A binder for this site on a STAS domain-containing protein from Streptomyces faces a mixed chemical problem. Positively charged arginines and polar histidines lie among greasy leucines, valines and phenylalanines, so an antibody must cover hydrophobic surface without leaving buried polar groups short of partners.

The target sequence is: MTVPGRGVLRVLRVAGEVDIDTAPVLQFALQQSVADRPHTTVVDLSALVFGDSSTLNALIRAHHRLPALVITGPLRPTVRRLFTLSGLEDFFTTAPDTGTVVKRVTAP

The starting antibody Fv is: VH: QVQLQQPGAELVKPGASVRLSCKASGYTFEDYSIYWVRQRPGQGLQSIGGIEIAWDKKNFNERFKTKATLTVDKSSSIAYLQLNSLTSEDSAVYYCTRGGKETDNTFKEYWGQGTLVTVSA VL: DIQMTQTTSSLSASLGDRVTISCRASQDIIGELNWYQQKPDGTVKLLIYYADNLQSGVSSRFSGSGSGTDYSLTIKNLEQEDIATYFCQQLFLYPYTFGGGTKLEIK

The predicted pose of the binder on its target:
């Protein structure tokens, strides 16, 4: 899940399904980013197949604890719908993909 | 020592605009968000909006989306709230806050002392 | 918007008493809730963060509890300096709304 990086950027790639049984894995990875305090933490949801309220709750808590949290896609339709139906489509800072964030953070 | 410095008062005429400042010191300005809260006389606290400075992510209470403009000057560590088309309903104390984050087993949130805006002819 | 309700708008108590101030959210806010003290001069101070965590430098006479939609602030051994208005605020979804406040007076 976690990609080692400099203190500027950390990328967490989330794949498969995240529900109440697997959300602790995501929570642990986010806690590691909170402890290291990179300037930007990317949560890449492009390989996320399924998420629910436990996914969103983990992200909301991380949002409050990190210097910056950016959600990247492209999101699968069901995952995009989860954000929309939960009223969170404009809550998070987003970017189209992780490459876009990497370019922005590493640009002179 | 973290400080958020706000002017004590502003007197403005109806229909005018005012730009309120919040000068931050004692921390890395870009690492935290700045939020603005108002309190009309004898009333509770009402969120206006805020800025996540690192990514220029602005969040507005819909009630203030056309009334308020949020900006920052990163080089001076100053956040600004501009209020437009002022009416007597805008007379209030306006607080800036540095949004809290949980770090090192502590949550650190700071409030400015507030600016009293009085809209009067 | 998430509505935050403090049904008690004012409360009178005696020095040394224990009081509990309630706050109810219109939906589950998963413990993302702060408690603030506003002194009569207008200064605002964080007391409790994330429902039940005592802010550094705040007296241990204050404590928070609750989950889901129901939260409370407890003040024990009331002192004169506790005369203030107490607000809850949810931090789950923007706008981060406040309760209407509970004004505490000492008899």
């Amino acid at each position: 899940m976690t990609v080692p990086g400099r203190g500027v950027l950390r990328v967490l790639r989330v794949a498969g399904e995240v529900d109440i049984d697997t959300a602790p894995v995501l929570q642990f990875a986010l806690q590691q980013s909170v402890a290291d305090r990179p300037h930007t933490t990317v949560v890449d949801l492009s390989a996320l197949v399924f998420g629910d309220s436990s996914t969103l709750n983990a992200l909301i808590r991380a949002h409050h604890r990190l210097p910056a949290l950016v959600i990247t896609g492209p999101l699968r339709p069901t995952v995009r719908r989860l954000f929309t139906l939960s009223g969170l489509e404009d809550f998070f800072t987003t970017a189209p993909d992780t490459g876009t964030v990497v370019k922005r953070v590493t640009a002179p | 020592q973290v400080q958020l410095q706000q002017p004590g008062a502003e007197l403005v005429k109806p229909g005018a605009s005012v730009r309120l400042s919040c000068k931050a010191s004692g921390y890395t300005f870009e690492d935290y968000s700045i939020y603005w809260v108002r309190q009309r006389p004898g009333q509770g606290l009402q969120s206006i909006g805020g800025i996540e400075i690192a990514w220029d992510k602005k969040n507005f209470n819909e009630r203030f989306k056309t009334k308020a403009t949020l900006t920052v000057d990163k080089s001076s560590s100053i956040a600004y709230l501009q209020l437009n088309s002022l009416t007597s309903e805008d007379s209030a104390v306006y607080y800036c806050t540095r949004g809290g984050k949980e770090t090192d087993n502590t949550f650190k949130e700071y409030w400015g002392q507030g600016t009293l805006v009085t809209v009067s002819a | 918007d998430i509505q935050m309700t403090q049904t008690t708008s004012s409360l009178s108590a005696s020095l040394g008493d224990r009081v509990t101030i309630s706050c109810r959210a219109s939906q589950d806010i998963i413990g993302e809730l702060n408690w603030y003290q506003q002194k009569p001069d207008g200064t605002v101070k964080l007391l409790i963060y994330y429902a039940d965590n005592l802010q550094s430098g705040v007296s241990s006479r204050f404590s928070g509890s609750g989950s889901g939609t129901d939260y409370s602030l407890t003040i024990k051994n009331l002192e004169q300096e506790d005369i203030a208005t107490y607000f809850c605020q949810q931090l789950f979804l923007y706008p981060y709304t406040f309760g209407g406040g509970t004004k505490l007076e000492i008899k």

All structures and binding effects described here are computed predictions, and none has been measured in a laboratory. H: and L: mark the antibody's heavy and light chains, each numbered sequentially, and residues without a prefix belong to the target. Each design modifies, and is compared with, the incumbent, the best design so far.

## Design 1

What does H:W55M/L:I30H do? In CDR-H2, H:W55 rests against T40, V70, T93, V101 and R104. In CDR-L1, L:I30 lies against N57 and R61, its backbone hydrogen-bonding to R61.

The design is predicted to bind far worse, and the starting antibody remains the incumbent. No reliable pose emerges. Methionine lacks tryptophan's broad face and histidine is more polar than isoleucine, so either could be responsible.

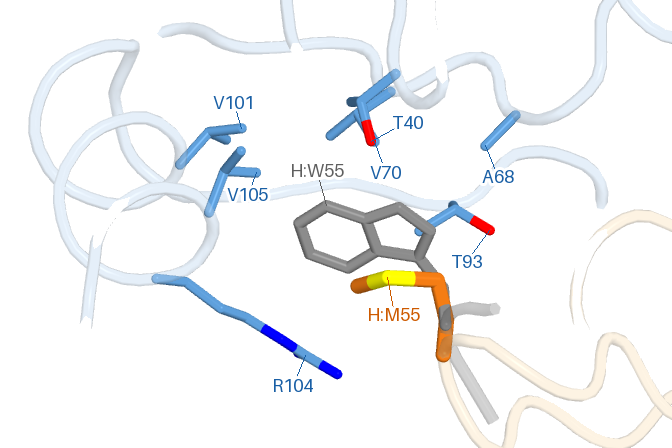
H:W55M overlaid on the earlier pose near T40, V70, T93 and R104, with old side chains gray, new ones orange and target residues blue in all close-ups. Only one of the repeated predictions is pictured each time, with dashes for its possible hydrogen bonds; the description keeps to bonds found in a majority of the models.

## Design 2

How do two acids, H:W55D/H:K57E, fare in CDR-H2? The tryptophan covers the patch around V70, while H:K57 touches T93 and hydrogen-bonds to the D90 backbone.

The modelled interaction gets much weaker, and both are dropped. The complex cannot be placed with confidence. Plausibly, aspartate suits the valines poorly, and glutamate cannot replace lysine as a hydrogen-bond donor.

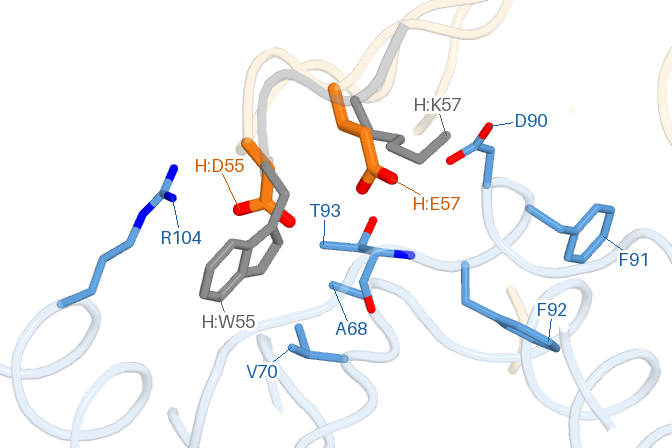
H:W55D/H:K57E overlaid on the earlier pose near V70, D90, T93 and R104.

## Design 3

What follows from H:Y32W/L:L93R? H:Y32 in CDR-H1 has no steady target contact, and L:L93 in CDR-L3 leans on L88.

This pair is predicted to bind better and becomes the incumbent. H:W32 also lacks a steady contact, but L:R93 touches L88 and F91 and hydrogen-bonds to the S86 backbone. Arginine's long stem and polar tip seem suited to this loop, though the two substitutions are not tested apart.

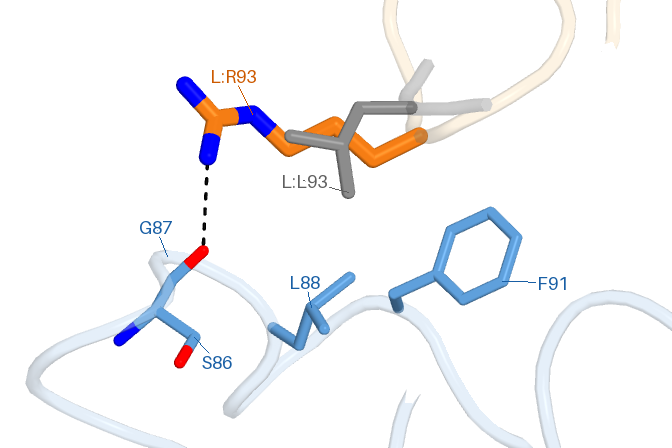
L:L93R beside S86, G87, L88 and F91.

## Design 4

What is the effect of H:K57L/L:L91D? H:K57 now touches F92 and T93 while bonding to the D90 backbone. L:L91, in CDR-L3, hydrogen-bonds to H64 through its own backbone.

Predicted binding is far worse, so the incumbent stays. There is no dependable pose to inspect. Leucine cannot make lysine's side-chain hydrogen bond, and aspartate may bury a charge near H64.

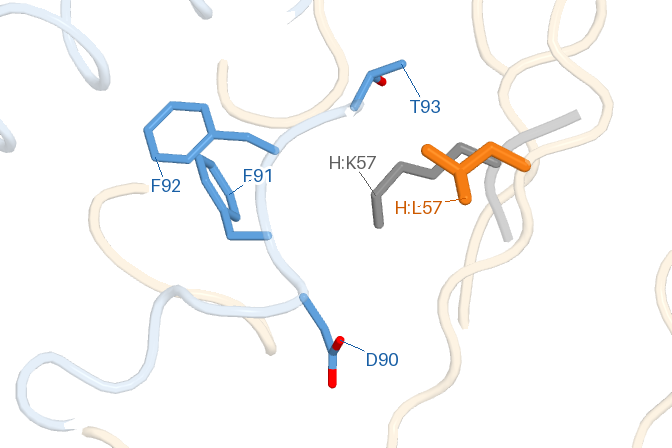
H:K57L overlaid on the earlier pose near D90, F91, F92 and T93.

## Design 5

What happens with L:L91F/L:Y96I in CDR-L3? L:L91 makes its backbone bond to H64, and the ring of L:Y96 lies against H64 and F91.

The modelled interaction gets weaker, and neither is kept. L:F91 retains the bond and presses on H64, and L:Y94 gains a hydrogen bond to H63. However, L:I96 has no steady contact, L:R93 leaves F91, and H:E102 loses a backbone bond to H64. These losses apparently outweigh the gains.

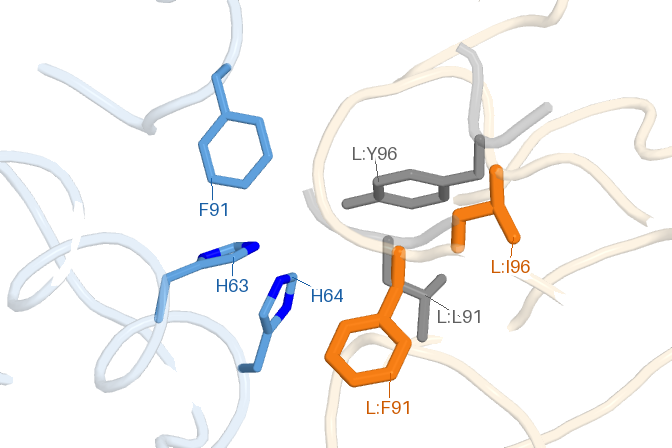
L:L91F/L:Y96I beside H63, H64 and F91.

## Design 6

What does H:T103D change? This CDR-H3 threonine sits against R37 in a target loop.

The design is predicted to bind better and takes over as incumbent. Aspartate keeps the contact and adds a salt bridge to R37. Pairing a charge where a neutral residue already touches the arginine likely explains the gain.

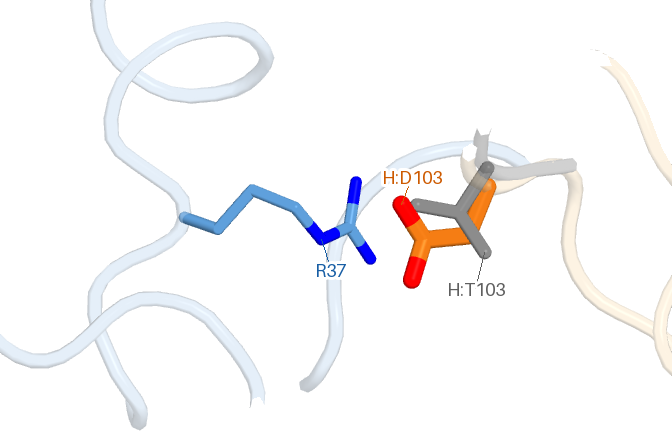
H:T103D beside R37.

## Design 7

Where does H:W55Q/H:K57G lead? H:W55 covers V70, T93, V101 and R104, and H:K57 reaches the D90 backbone, F92 and T93.

The modelled interaction becomes far weaker, leaving the incumbent in place. No trustworthy pose is found. Glutamine offers little hydrophobic surface and glycine has no side chain, so CDR-H2 probably loses much of its grip.

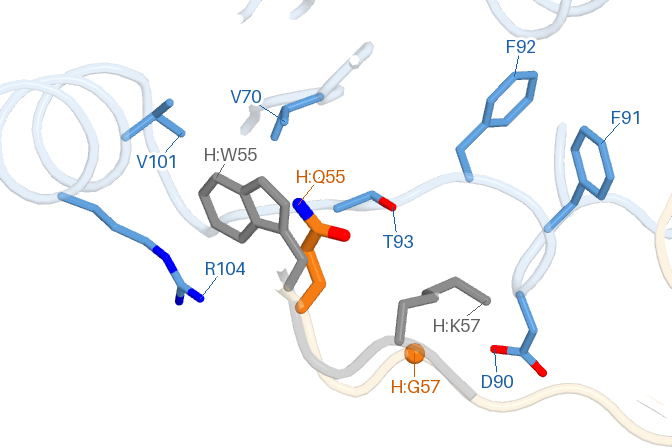
H:W55Q/H:K57G overlaid on the earlier pose near V70, D90, T93 and R104.

## Design 8

How does L:Y50P/L:L91V turn out? In CDR-L2, L:Y50 lies against H64 and R65 and hydrogen-bonds to the H64 backbone. L:L91 also bonds to H64.

It is predicted to bind much worse and is set aside. L:V91 preserves its backbone bond and touches H64, but L:P50 only grazes R65. Losing tyrosine's ring and hydroxyl is the likelier cause, although valine may contribute.

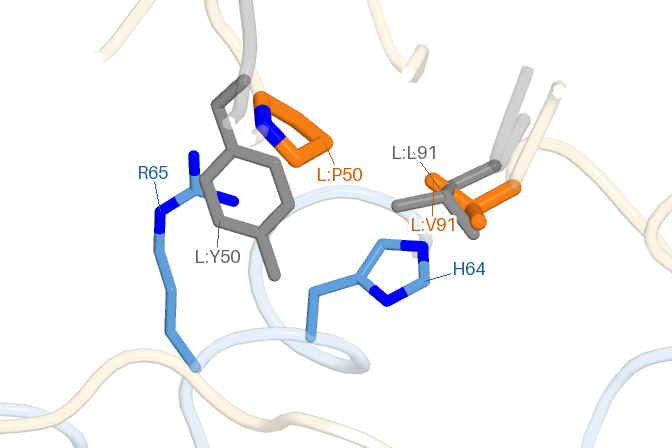
L:Y50P/L:L91V beside H64 and R65.

## Design 9

What comes of H:G99Y? This CDR-H3 glycine has no steady contact with the target.

The modelled interaction gets far weaker, and the incumbent stands. The tyrosine touches and hydrogen-bonds to H64, but H:E102 loses its backbone bond to H64 and L:Y94 loses contact with F91. With the rest of the loop unchanged, the ring may crowd its neighbours.

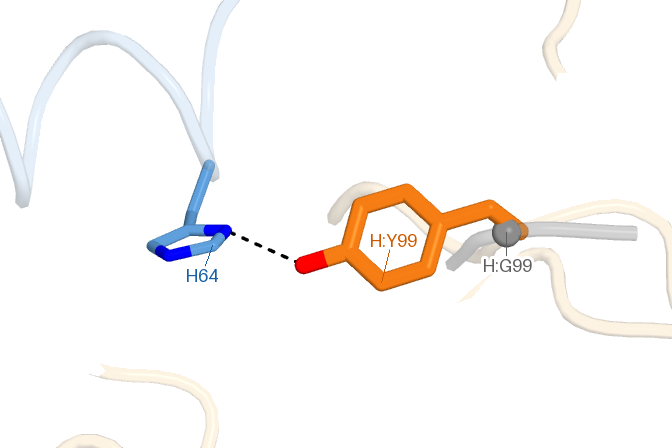
H:G99Y beside H64.

## Design 10

What about L:Y94P/L:Y96H? Both CDR-L3 tyrosines touch F91, and L:Y96 also meets H64.

The pair is predicted to bind far worse and is discarded. Neither replacement holds a steady contact. In the other chain, H:D31 loses a hydrogen bond to H39, and H:K57 lets go of D90 and T93. Removing the rings around F91 may loosen the whole interface.

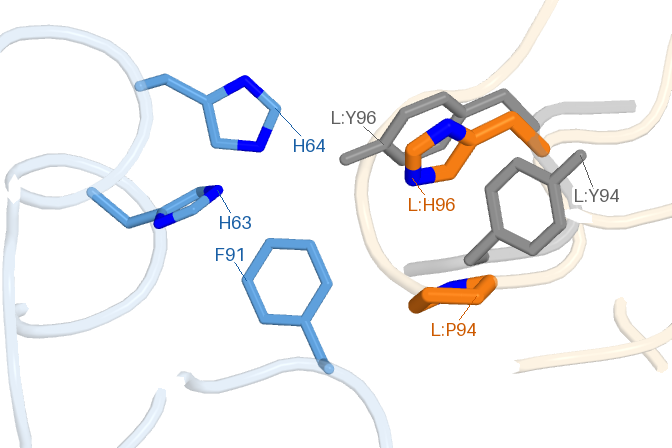
L:Y94P/L:Y96H beside H63, H64 and F91.

## Design 11

What does H:W55Y/L:Y96S bring? H:W55 occupies the V70 and V101 patch, while L:Y96 contacts H64 and F91.

The modelled interaction is much weaker, so neither goes forward. The pose is too uncertain to read. Both side chains shrink, and the lost surface could matter at either position.

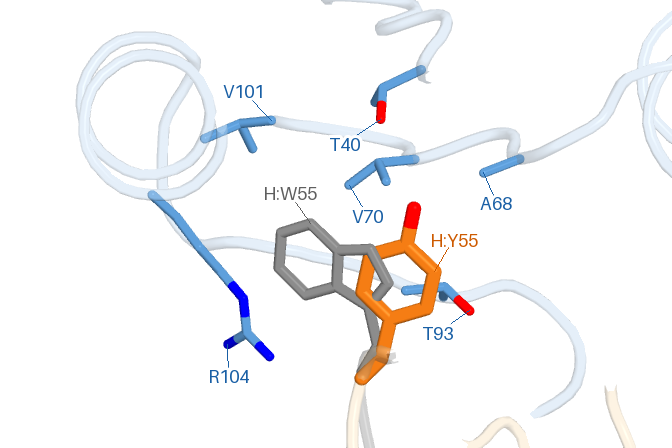
H:W55Y overlaid on the earlier pose near V70, T93, V101 and R104.

## Design 12

How do two phenylalanines, H:W55F/L:Y50F, perform? H:W55 spans V70, T93, V101 and R104, and L:Y50 meets H64 and R65, bonding to the H64 backbone.

They are predicted to bind far worse, and the incumbent holds. No convincing pose results. Aromatic character alone seems insufficient: one position loses ring area, the other a hydroxyl, and their effects cannot be separated.

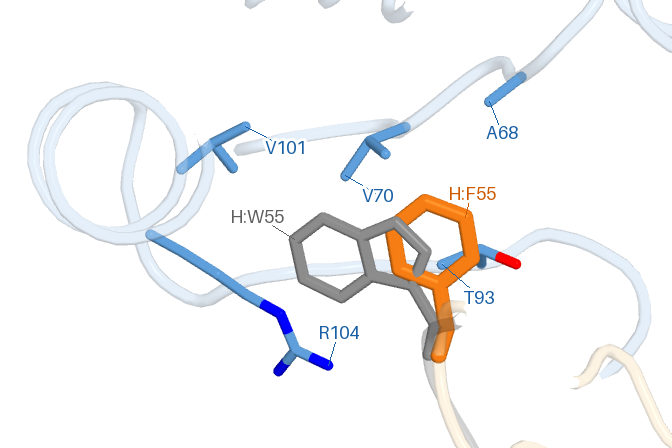
H:W55F overlaid on the earlier pose near V70, T93, V101 and R104.

## Design 13

What results from H:D31Y/L:F92M? H:D31 in CDR-H1 hydrogen-bonds to H39, and L:F92 in CDR-L3 rests on I60.

The modelled interaction weakens, and the pair is dropped. H:Y31 touches H39 without the hydrogen bond, while L:M92 still meets I60. Removing an acid near R6 and R37 may hurt, as may trading a rigid ring for a flexible chain.

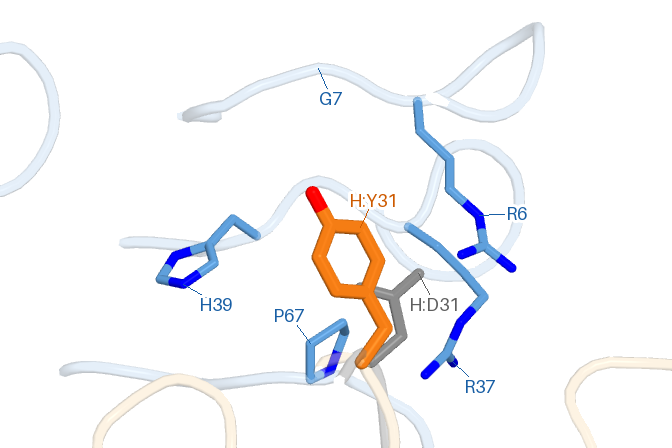
H:D31Y near R6, R37 and H39, with the old binder overlaid on the new pose.

## Design 14

What does H:D104P do to CDR-H3? The aspartate has no steady target contact.

The design is predicted to bind far worse and is not retained. It yields no credible pose, and direct contacts do not explain why. Proline may distort the loop, or the negative charge may matter near R37 and R65.

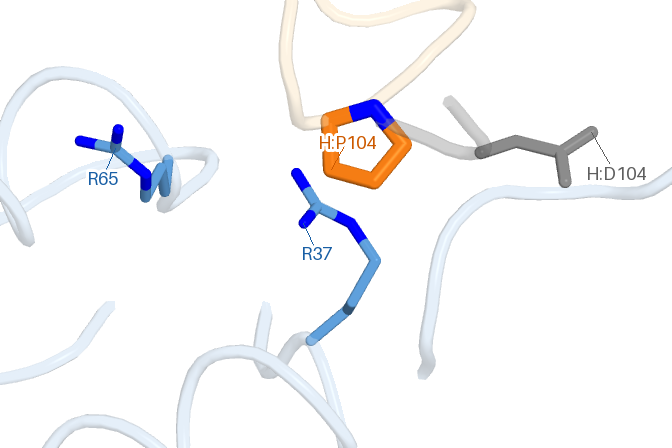
H:D104P overlaid on the earlier pose near R37 and R65.

## Design 15

What is the effect of L:Y96A alone? The tyrosine lies against H64 and F91.

The modelled interaction gets much weaker, and the incumbent is unchanged. The antibody finds no well-defined placement. This isolates the position and suggests that its large side chain supports this pose, consistent with the designs containing isoleucine, histidine or serine there.

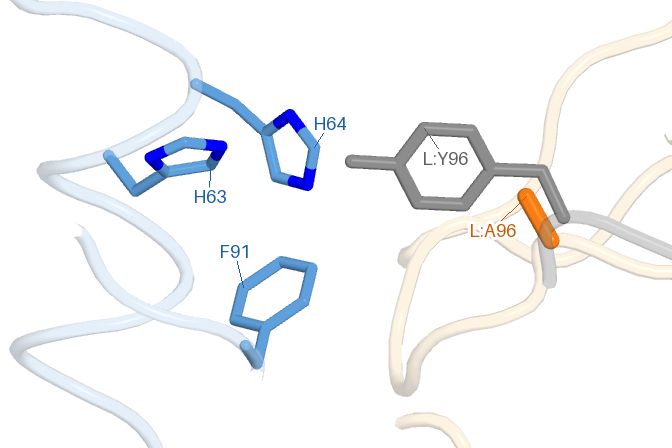
L:Y96A overlaid on the earlier pose near H63, H64 and F91.

## Design 16

How does H:G99Y/H:K101S fare in CDR-H3? H:G99 has no steady contact, while H:K101 touches H64 and hydrogen-bonds to the H63 backbone.

The pair is predicted to bind better and becomes the incumbent. The pose shifts, with H:Y99 only brushing H64 and H:S101 grazing V34 and R65. H:D31 trades its H39 bond for salt bridges to R6 and R37 and a backbone bond to R37. H:A54 loses its bond to R104, and H:K57 its bond to D90.

Design 9 differs only in keeping the lysine, so serine makes the difference when tyrosine is present, perhaps by freeing room for the complex to resettle. Serine alone is untested.

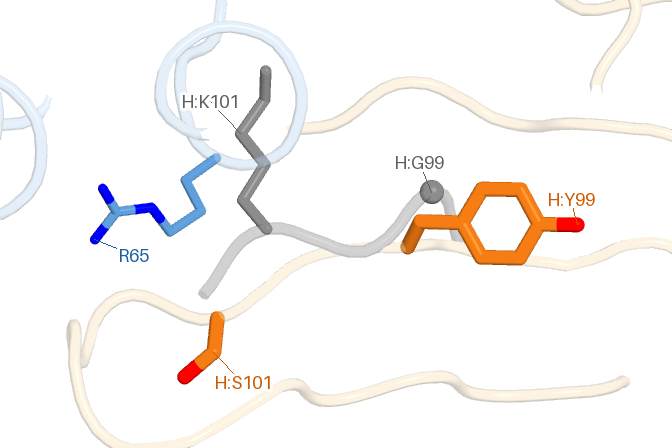
H:G99Y/H:K101S near R65, with the old binder overlaid on the new pose.

## What the predictions favor

The best design overall carries H:Y32W/H:G99Y/H:K101S/H:T103D/L:L93R. It has a confidently modelled interface and is predicted to bind far better than the starting antibody.

Its sequence is: VH: QVQLQQPGAELVKPGASVRLSCKASGYTFEDWSIYWVRQRPGQGLQSIGGIEIAWDKKNFNERFKTKATLTVDKSSSIAYLQLNSLTSEDSAVYYCTRYGSEDDNTFKEYWGQGTLVTVSA VL: DIQMTQTTSSLSASLGDRVTISCRASQDIIGELNWYQQKPDGTVKLLIYYADNLQSGVSSRFSGSGSGTDYSLTIKNLEQEDIATYFCQQLFRYPYTFGGGTKLEIK

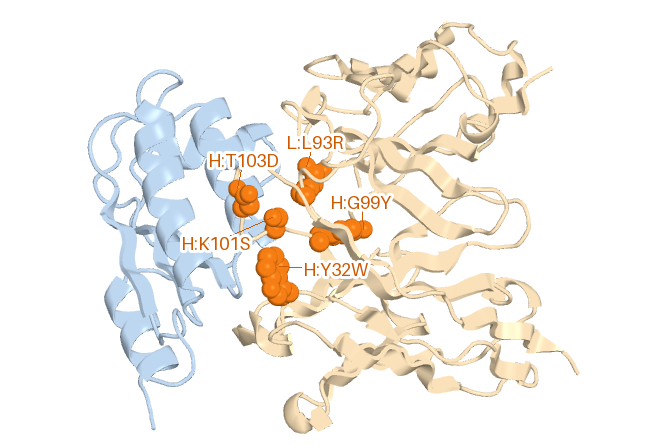
The final complex, with the target pale blue, the binder pale orange and side chains that differ from the start as orange spheres.

The predictions favor acids facing the target's arginines. In the final pose, H:D31 pairs with R6 and R37, H:D104 with R65, and L:E32 with R61. H:D103 helps when introduced, although its salt bridge does not persist after the shift.

They also favor large rings and hydrophobic side chains. H:W55 covers the patch around V70 and V101, and every design replacing it is predicted to bind far worse, though always alongside another substitution. H:W32 now meets R37 and R65, L:Y50 meets R61 and H64, L:F92 covers I60 and L88, L:Y94 touches F91, and L:I30 reaches L56. Long hydrogen-bond donors suit the exposed loop backbone, with H:K57 bonding to F91 and L:R93 to G87.

The changes to avoid are shrinking H:W55, L:Y50 or L:Y96, introducing proline at H:D104, and placing tyrosine at H:G99 while H:K101 remains. The evidence for L:Y96 comes from the earlier pose, as it has no steady contact in the final one. Overall, the predictions favor paired charges beside broad aromatic contacts, with room left around H64.